# Substitutions in a minibinder against a fasciclin domain protein

The target is a fasciclin domain protein from Acetobacteraceae.

Target sequence: MRFGTIAARLTATIGISLAALAGLASNAQAQNRNCVDTLMGLDGGSRFAGVLALTHVAEDIKGAGYFTIFAPTDAAIGAASFLADRIFPMQSGSQRQPDPVLGPAAVNAHILDGRYTSASLKPGETVTTRTRAGNQITVTNQEGKVTITGYGGATATVVRADIPCANGVIHVIDHVLIRDR

Starting binder: QPPLDYDPSDPRERGLMADFLRESLSDDPEITASGFLEDAAQAFLQHRRDPRYRARQRDILEAFDRYVERRQQ

This is the structural model for those sequences.
């Protein structure tokens, strides 16, 4: 009586649990990617994500709180040619470590504390805030076109907004937010 | 002796850090000619009082303190 009842429940539970665990694992993996892992999965953004992942900034933004990341495309980084080999090395063919001062500075210039979606800024509105690098940026929404002005007046346009991550939001931009020259 | 306590809002302290970085990158004329070194100096000094950041950056902070001491002699 006791063994038959326990064995039947455990067998049924194990069978259901295997299917449920597989389903839960799939759903949890789809819903729980932090911003670093989300960046690593974006097409055309591997250089920025690589520098972020290799600096101590990755541990900072995996911590408590919410973040907004302005992630430049690999094409945007390539257009800023003096930066390509020093700050944002190519992922393929190199295991080069970012400079321990220049790397974090460049990455933190693209990160805000707090979660700011495209809905956070009304059309015609301009906001000034500070990045984790300590510099002020200006974000302008002009008829649905969102632009960011960073160090030295570097200006970027958001080309893909509101990519969600567990602890924030990513906006893909078409220019780096650090000086070209 | 206590560590140097730099103020990120002070242009002189940013200038000292930028000069230190320029010495470290002296064979790269595109980087040394840009304003980015001053921006990077500001970003580094912005976080230098964070205990987690200081622990990760201890060797750089010690090298910078030695650089400042040499400049003051």
């Amino acid at each position: 009586m006791r063994f038959g009842t326990i064995a039947a429940r455990l067998t049924a539970t194990i069978g259901i649990s295997l299917a449920a665990l597989a389903g839960l694992a799939s759903n949890a993996q789809a819903q729980n990617r932090n911003c670093v892992d989300t960046l690593m999965g974006l097409d055309g953004g591997s250089r920025f994500a690589g520098v972020l992942a290799l600096t101590h900034v990755a541990e900072d933004i995996k911590g408590a709180g919410y973040f907004t990341i302005f992630a430049p495309t690999d094409a945007a980084i390539g257009a800023a040619s003096f930066l390509a080999d020093r700050i944002f090395p190519m992922q393929s063919g190199s295991q080069r470590q970012p400079d321990p001062v220049l790397g974090p500075a460049a990455v933190n210039a693209h990160i805000l504390d707090g979660r700011y979606t495209s809905a956070s800024l009304k059309p015609g509105e301009t906001v000034t805030t500070r990045t984790r690098a300590g510099n002020q940026i200006t974000v302008t929404n002009q008829e649905g076109k969102v632009t960011i002005t960073g160090y030295g007046g570097a200006t970027a346009t958001v080309v893909r907004a509101d990519i969600p991550c567990a602890n924030g939001v990513i906006h893909v931009i078409d220019h780096v937010l650090i000086r070209d020259r | 002796q206590p560590p140097l306590d730099y103020d990120p809002s002070d242009p002189r302290e940013r200038g000292l850090m930028a000069d230190f970085l320029r010495e470290s990158l002296s064979d790269d004329p595109e980087i040394t000619a840009s304003g980015f070194l001053e921006d990077a100096a500001q970003a580094f000094l912005q976080h230098r009082r964070d205990p987690r950041y200081r622990a990760r950056q201890r060797d750089i902070l010690e090298a910078f303190d030695r650089y400042v001491e040499r400049r003051q002699q």

All structures and changes in binding described here are predicted, not measured.

## E13A/F36D/H47D

Problem: The starting binder is the first template. Its Glu13 makes no steady contact; in helix 3, Phe36 packs against target Ile87, Leu102, Ala106 and Ile178, and His47 hydrogen-bonds to target Arg132's backbone. How does this mutant fare?

Solution: It is strongly disfavored by the calculation, with no reliable pose. Burying aspartate among hydrophobic residues is a likely cause.

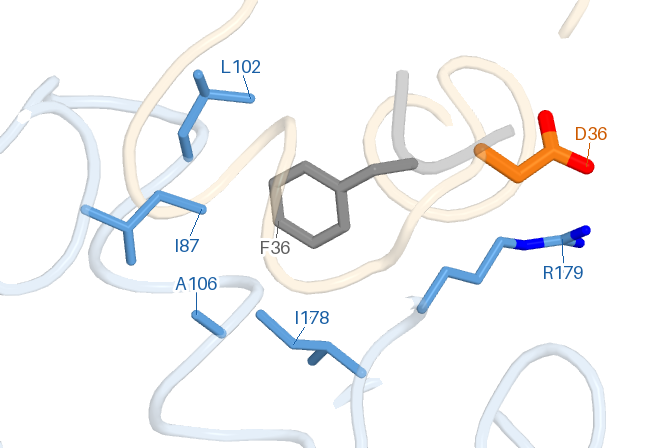
F36D overlaid on the template pose near target Ile87, Leu102 and Ile178, with the old side chain gray, the new orange and target residues blue. Throughout, dashed lines are the polar contacts of just the one model drawn; only those that persist from model to model count as bonds in the text.

## Q57R

Problem: Gln57, in helix 4, hydrogen-bonds to target Pro100's backbone. What does arginine do?

Solution: Predicted affinity is lower. The bond survives, so the contacts leave the loss unexplained.

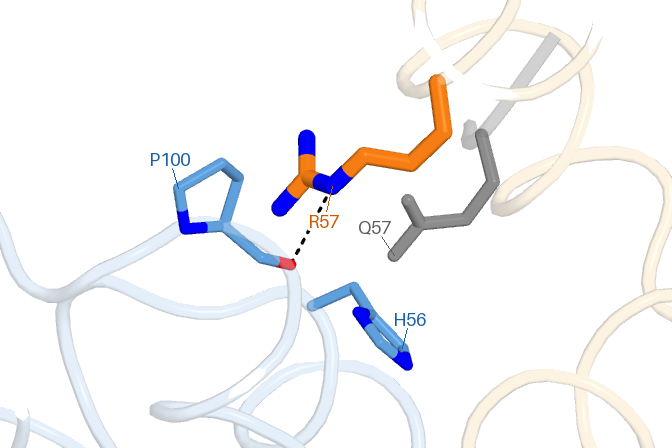
Q57R near target His56 and Pro100.

## L37Q

Problem: Leu37, in helix 3, grazes target Leu102. What follows from a polar replacement?

Solution: The mutant is far inferior by the score and has no dependable pose. Leucine may support the binder's own fold.

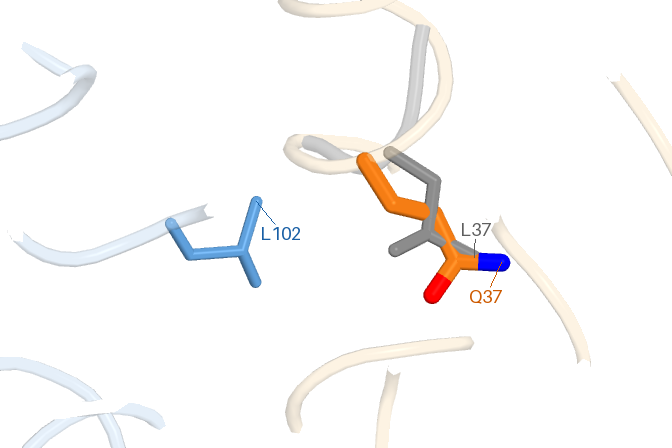
L37Q near target Leu102.

## I31W/F36L/Q57F

Problem: Ile31, in helix 2, rests on target Arg86, Phe36 fills the hydrophobic patch, and Gln57 bonds to target Pro100. How do these nonpolar replacements fare?

Solution: They are predicted to weaken binding greatly, leaving the pose uncertain. Crowding at 31, underfilling at 36 or losing the bond at 57 could each contribute.

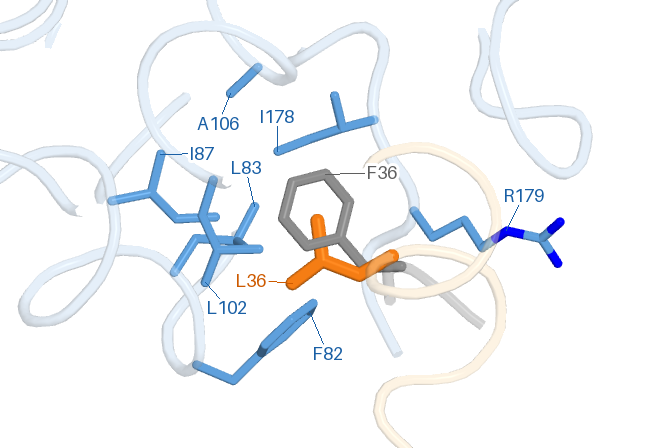
F36L overlaid on the template pose near target Ile87, Leu102 and Ile178.

## R52A

Problem: Loop residue Arg52 only brushes target Asp60. What does shortening it do?

Solution: The calculation favors this mutant, which becomes the template. Ala52 makes no steady contact, while binder Ser34 gains packing against target Leu83. The cause is unclear.

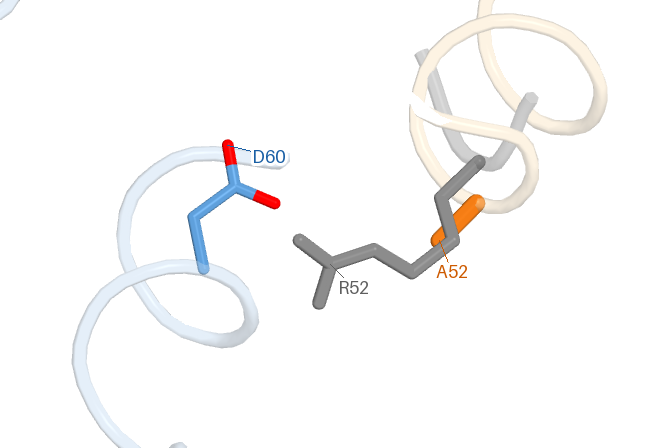
R52A near target Asp60.

## L25R/A43S/Y53L

Problem: Leu25 (helix 1) contacts target Leu102, Ala43 (helix 3) target Ala105 and Ala133, and Tyr53 (loop) target His56. What is the effect?

Solution: Predicted affinity is much lower, and no credible pose emerges. Polar groups at 25 and 43 may suit their nonpolar partners poorly.

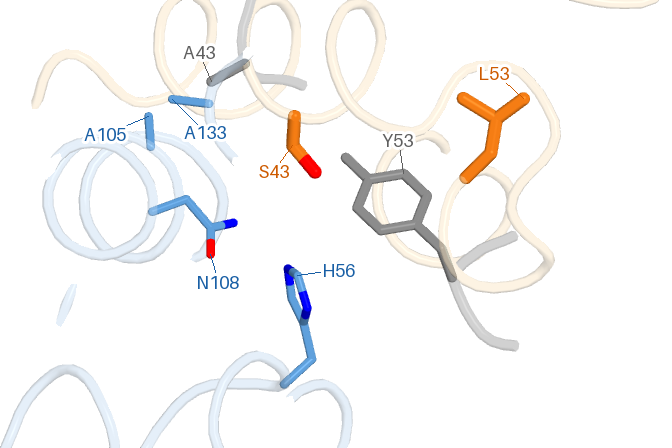
A43S/Y53L overlaid on the template pose near target His56, Ala105 and Ala133.

## E30R/A41L/I60A

Problem: Glu30 (helix 2) lies against target Phe82, Ala41 (helix 3) has no steady partner, and Ile60 (helix 4) covers target Pro100 and Val101. What happens?

Solution: The mutant is heavily disfavored by the calculation, its placement unresolved. Alanine probably strips packing at 60, and Arg30 may repel target Arg86.

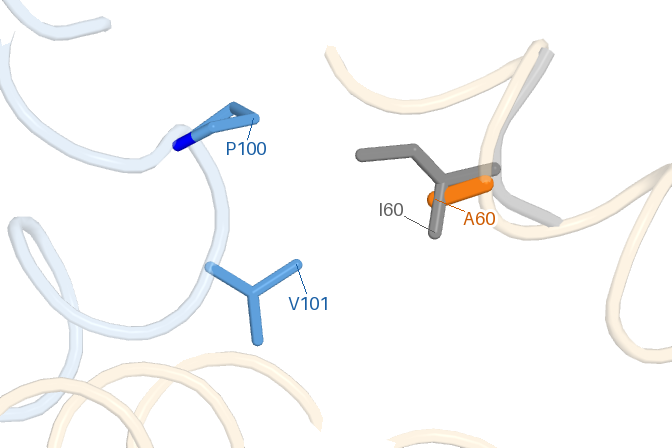
I60A overlaid on the template pose near target Pro100 and Val101.

## L25F/I31L/Y53F

Problem: These binder positions touch target Leu102, Arg86 and His56, respectively. How does the combination compare?

Solution: It is superior by the score and becomes the template. Phe25 reaches target Asp99 as well as Leu102, Leu31 switches to Leu102, and Phe53 stays on His56. Fuller enclosure of Leu102 may help, though no substitution is isolated.

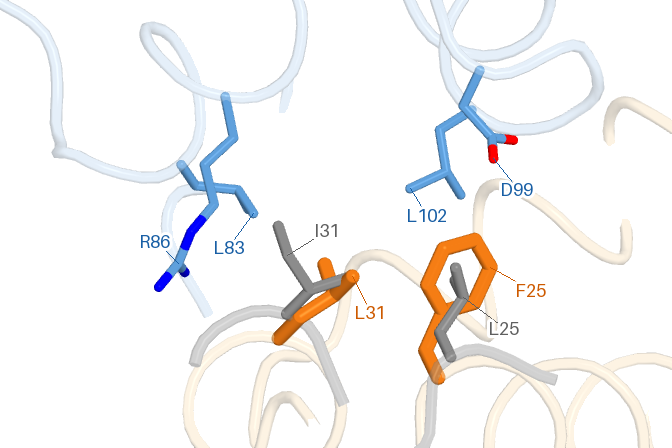
I31L/L25F near target Arg86, Asp99 and Leu102.

## F25Y/D50N/A52R

Problem: Phe25 lies against target Asp99 and Leu102; in the loop, Asp50 sits near target Asp60 and Ala52 has no steady partner. What is the outcome?

Solution: The mutant is predicted to strengthen binding and becomes the template. Tyr25 hydrogen-bonds to target Asp99 and Asn50 to target Asp60. Arg52 now forms a salt bridge with Asp60 and packs against target His56 and Glu59. Removing Asp50's repelling charge may let arginine contribute as it did not before, but the credit cannot be divided.

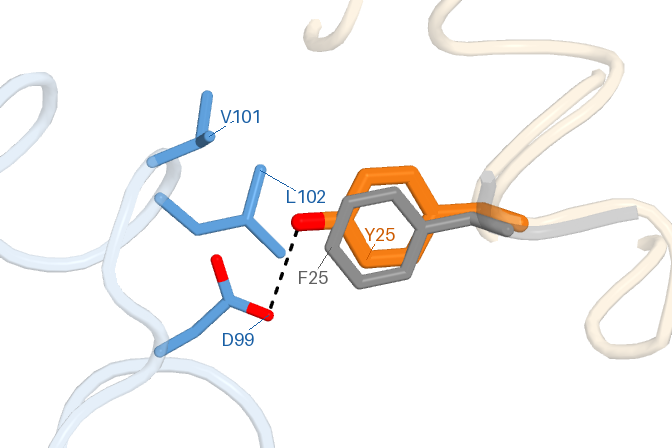
F25Y near target Asp99 and Leu102.

## F36W/H47R/Q57N

Problem: Phe36 occupies the hydrophobic patch, His47 bonds to target Arg132, and Gln57 now bonds to both target His56 and Pro100. How does the mutant rank?

Solution: It is inferior by the score. Trp36 reaches target Tyr151 but leaves Leu83 and Leu102, Arg47 brings like charge near Arg132, and the shorter Asn57 loses both bonds. Any of these could be responsible.

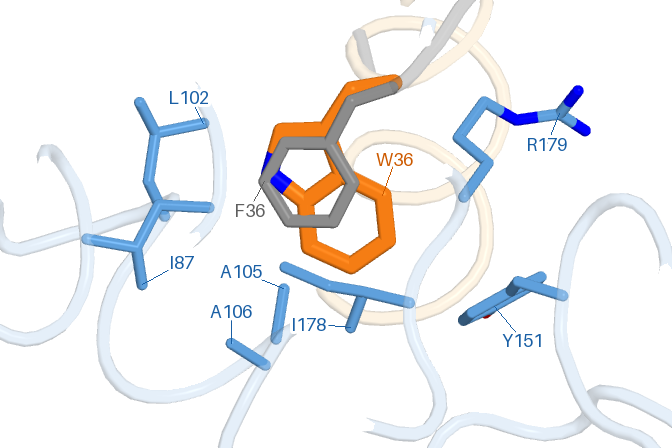
F36W near target Ile87, Leu102 and Tyr151.

## G35S/R52K/I60L

Problem: Loop residue Gly35 bonds through its backbone to target Arg179, Arg52 pairs with target Asp60, and Ile60 covers target Pro100 and Val101. Are these conservative substitutions tolerated?

Solution: Predicted affinity is far lower. The backbone bond disappears, Lys52 has no steady contact, and Leu60 only skims Val101. Precise shape seems to matter beyond chemical class.

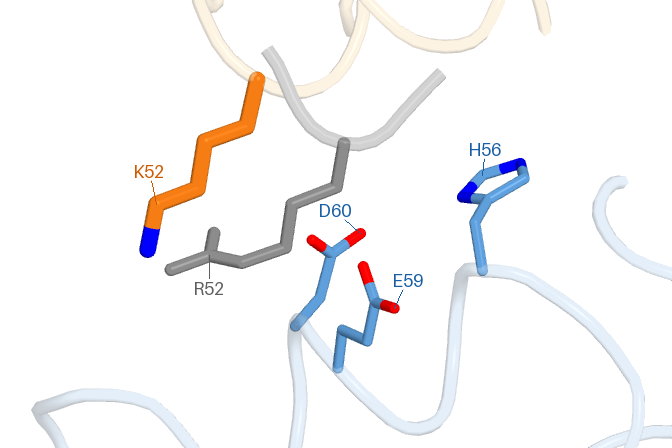
R52K near target His56, Glu59 and Asp60.

## A43P

Problem: Ala43 nestles against target Ala105 and Ala133. What does proline do?

Solution: The calculation disfavors it. Both contacts persist, but binder Arg54 loses its hold on target Leu54 and Thr55. Proline probably strains helix 3.

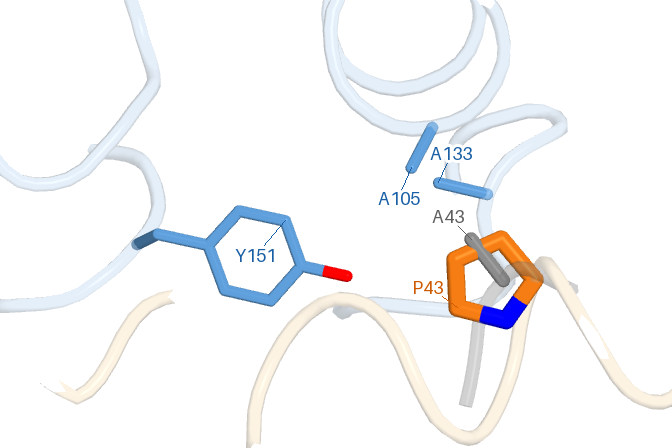
A43P near target Ala105 and Ala133.

## F53Y/R56Q/Q57K

Problem: Phe53 contacts target His56, Arg56 (helix 4) contacts target Pro100, and Gln57 bonds to both. What results?

Solution: The mutant is predicted to weaken binding. Tyr53 adds hydrogen bonds to target Asp60 and Asn108, but Gln56 moves to His56 and Lys57 keeps only the Pro100 bond. Binder Gln46 and Arg54 also lose bonds, so the losses may outweigh the gains.

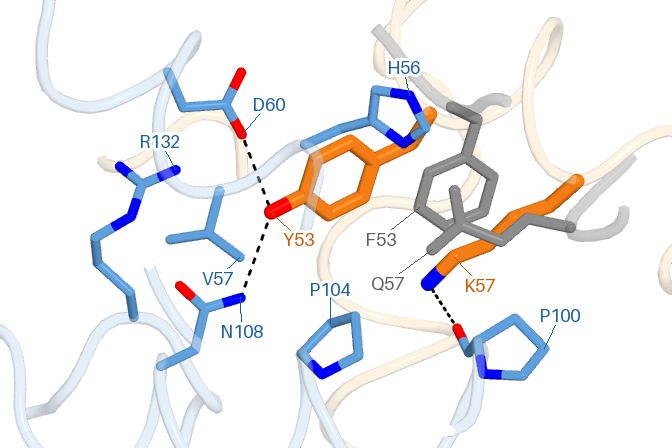
F53Y/Q57K near target His56, Asp60, Pro100 and Asn108.

## Y25H/E30F/Q46S

Problem: Tyr25 bonds to target Asp99, Glu30 now forms a salt bridge with target Arg86, and Gln46 (helix 3) bonds to target Arg132's backbone. What is the effect?

Solution: Predicted affinity is lower. His25 keeps its bond with less packing, Phe30 retains target Phe82 without the salt bridge, and Ser46 loses its bond. The lost polar contacts plausibly contribute.

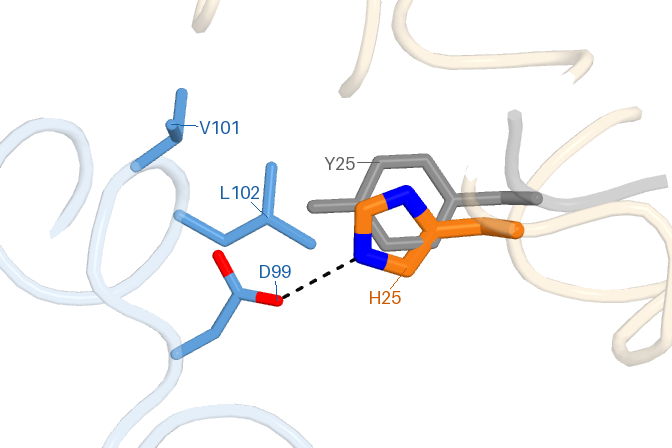
Y25H near target Asp99 and Leu102.

## E13A

Problem: Glu13, in helix 1, has no steady target contact. What does alanine alone do?

Solution: Predicted affinity is essentially unchanged, and the template stays. Ala13 also lacks a partner, suggesting that the aspartates drove the first mutant's result.

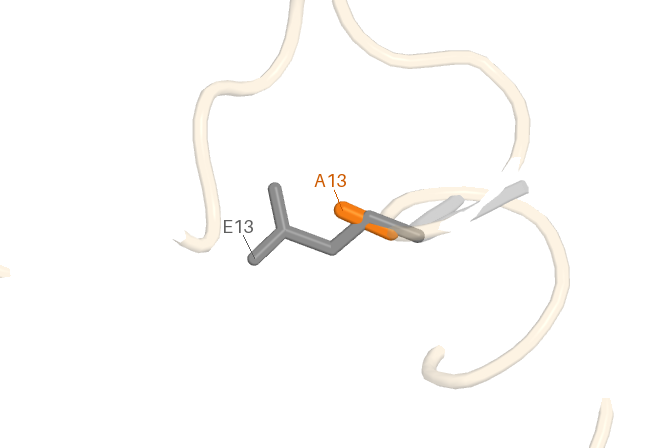
E13A, with no target residue close enough to draw.

## S9D

Problem: Loop residue Ser9 makes no steady target contact. What does a negative charge do?

Solution: The mutant is about level by the score and is not kept. Asp9 just grazes target Arg130, probably too lightly to matter.

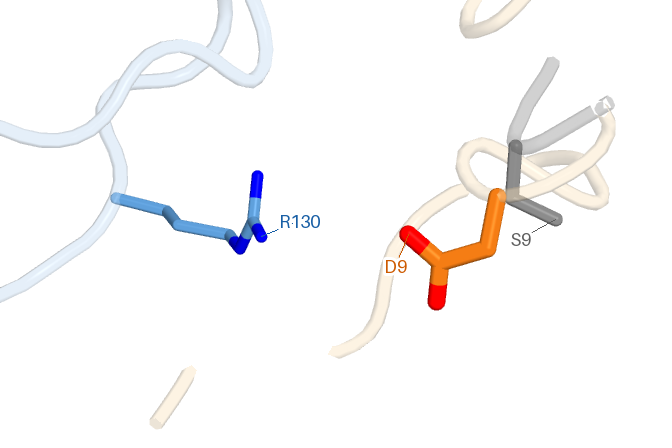
S9D near target Arg130.

## Y25L/L31I/Q57V

Problem: Tyr25 and Leu31 flank target Leu102, Tyr25 bonds to target Asp99, and Gln57 bonds to target His56 and Pro100. How do these aliphatic replacements fare?

Solution: The calculation strongly disfavors them. Leu25 and Ile31 turn to target Arg86, and Val57 has no steady contact. Uncovering Leu102 and losing those bonds probably both count.

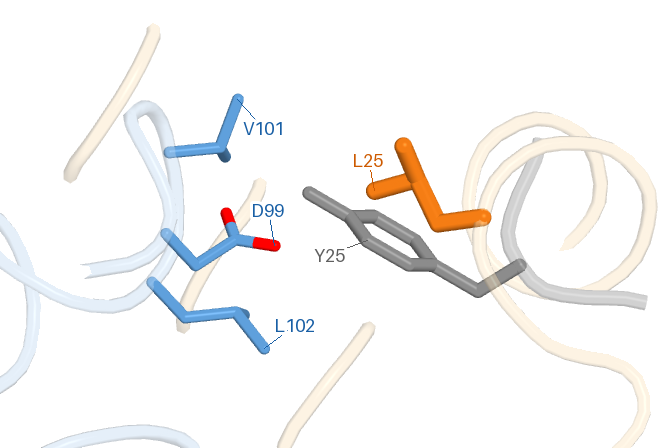
Y25L near target Asp99 and Leu102.

## A40F/R52K/R54Q

Problem: Ala40 (helix 3) lightly touches target Val101, Leu102 and Ala105, while loop residues Arg52 and Arg54 pair with target Asp60 and Glu59. What happens?

Solution: The mutant is predicted to weaken binding sharply. Phe40 packs against target Ala105, Ala106, Tyr151 and Ile178, but the pose shifts and both salt bridges vanish. The ring may wedge the binder out of position.

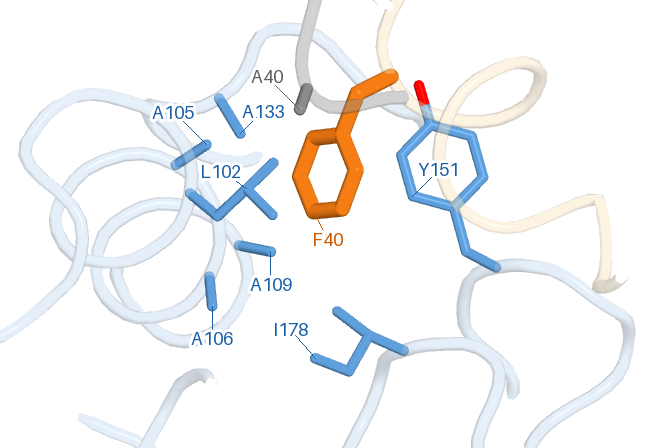
A40F near target Ala105, Ala106, Tyr151 and Ile178.

## What the target wants

The best design is the template from the ninth mutant, carrying L25Y/I31L/D50N/Y53F with Arg52 restored. It is far superior to the start by the score, and its interface is confidently predicted.

Final binder: QPPLDYDPSDPRERGLMADFLRESYSDDPELTASGFLEDAAQAFLQHRRNPRFRARQRDILEAFDRYVERRQQ

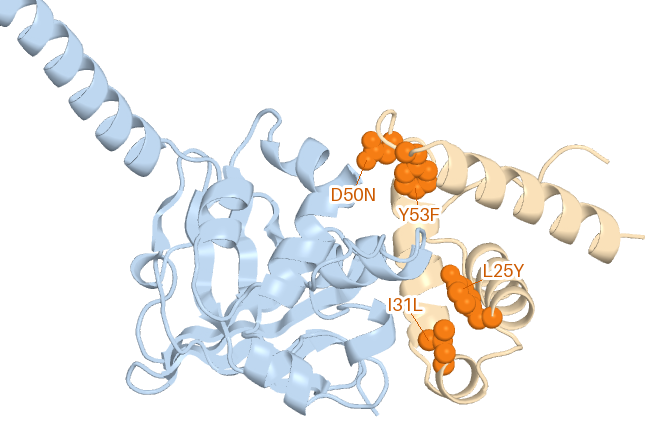
The final complex, with the target pale blue, the binder pale orange and side chains differing from the start as orange spheres.

Much of the evidence comes from combined substitutions, so individual roles are inferred. The predictions favor a hydrophobic center: binder Phe36 in the patch around target Ile87 and Ile178, Tyr25 and Leu31 around target Leu102, and Leu21, Phe44 and Ile60 against target Val101. They favor small residues at binder positions 40 and 43, glycine at 35 and leucine at 37.

At the rim, they favor matched polar partners: binder Tyr25 for target Asp99, Asp28 and Glu30 for target Arg86, and Asp39 for target Arg179. Binder Asn50, Arg52 and Arg54 suit the target's acidic Glu59 and Asp60, while Phe53 and Gln57 hold target His56.

The predictions argue against charge in the hydrophobic center, like charges facing each other, and proline in helix 3. Every mutant that replaces binder Phe36 or Gln57, or puts lysine at 52, has lower predicted affinity.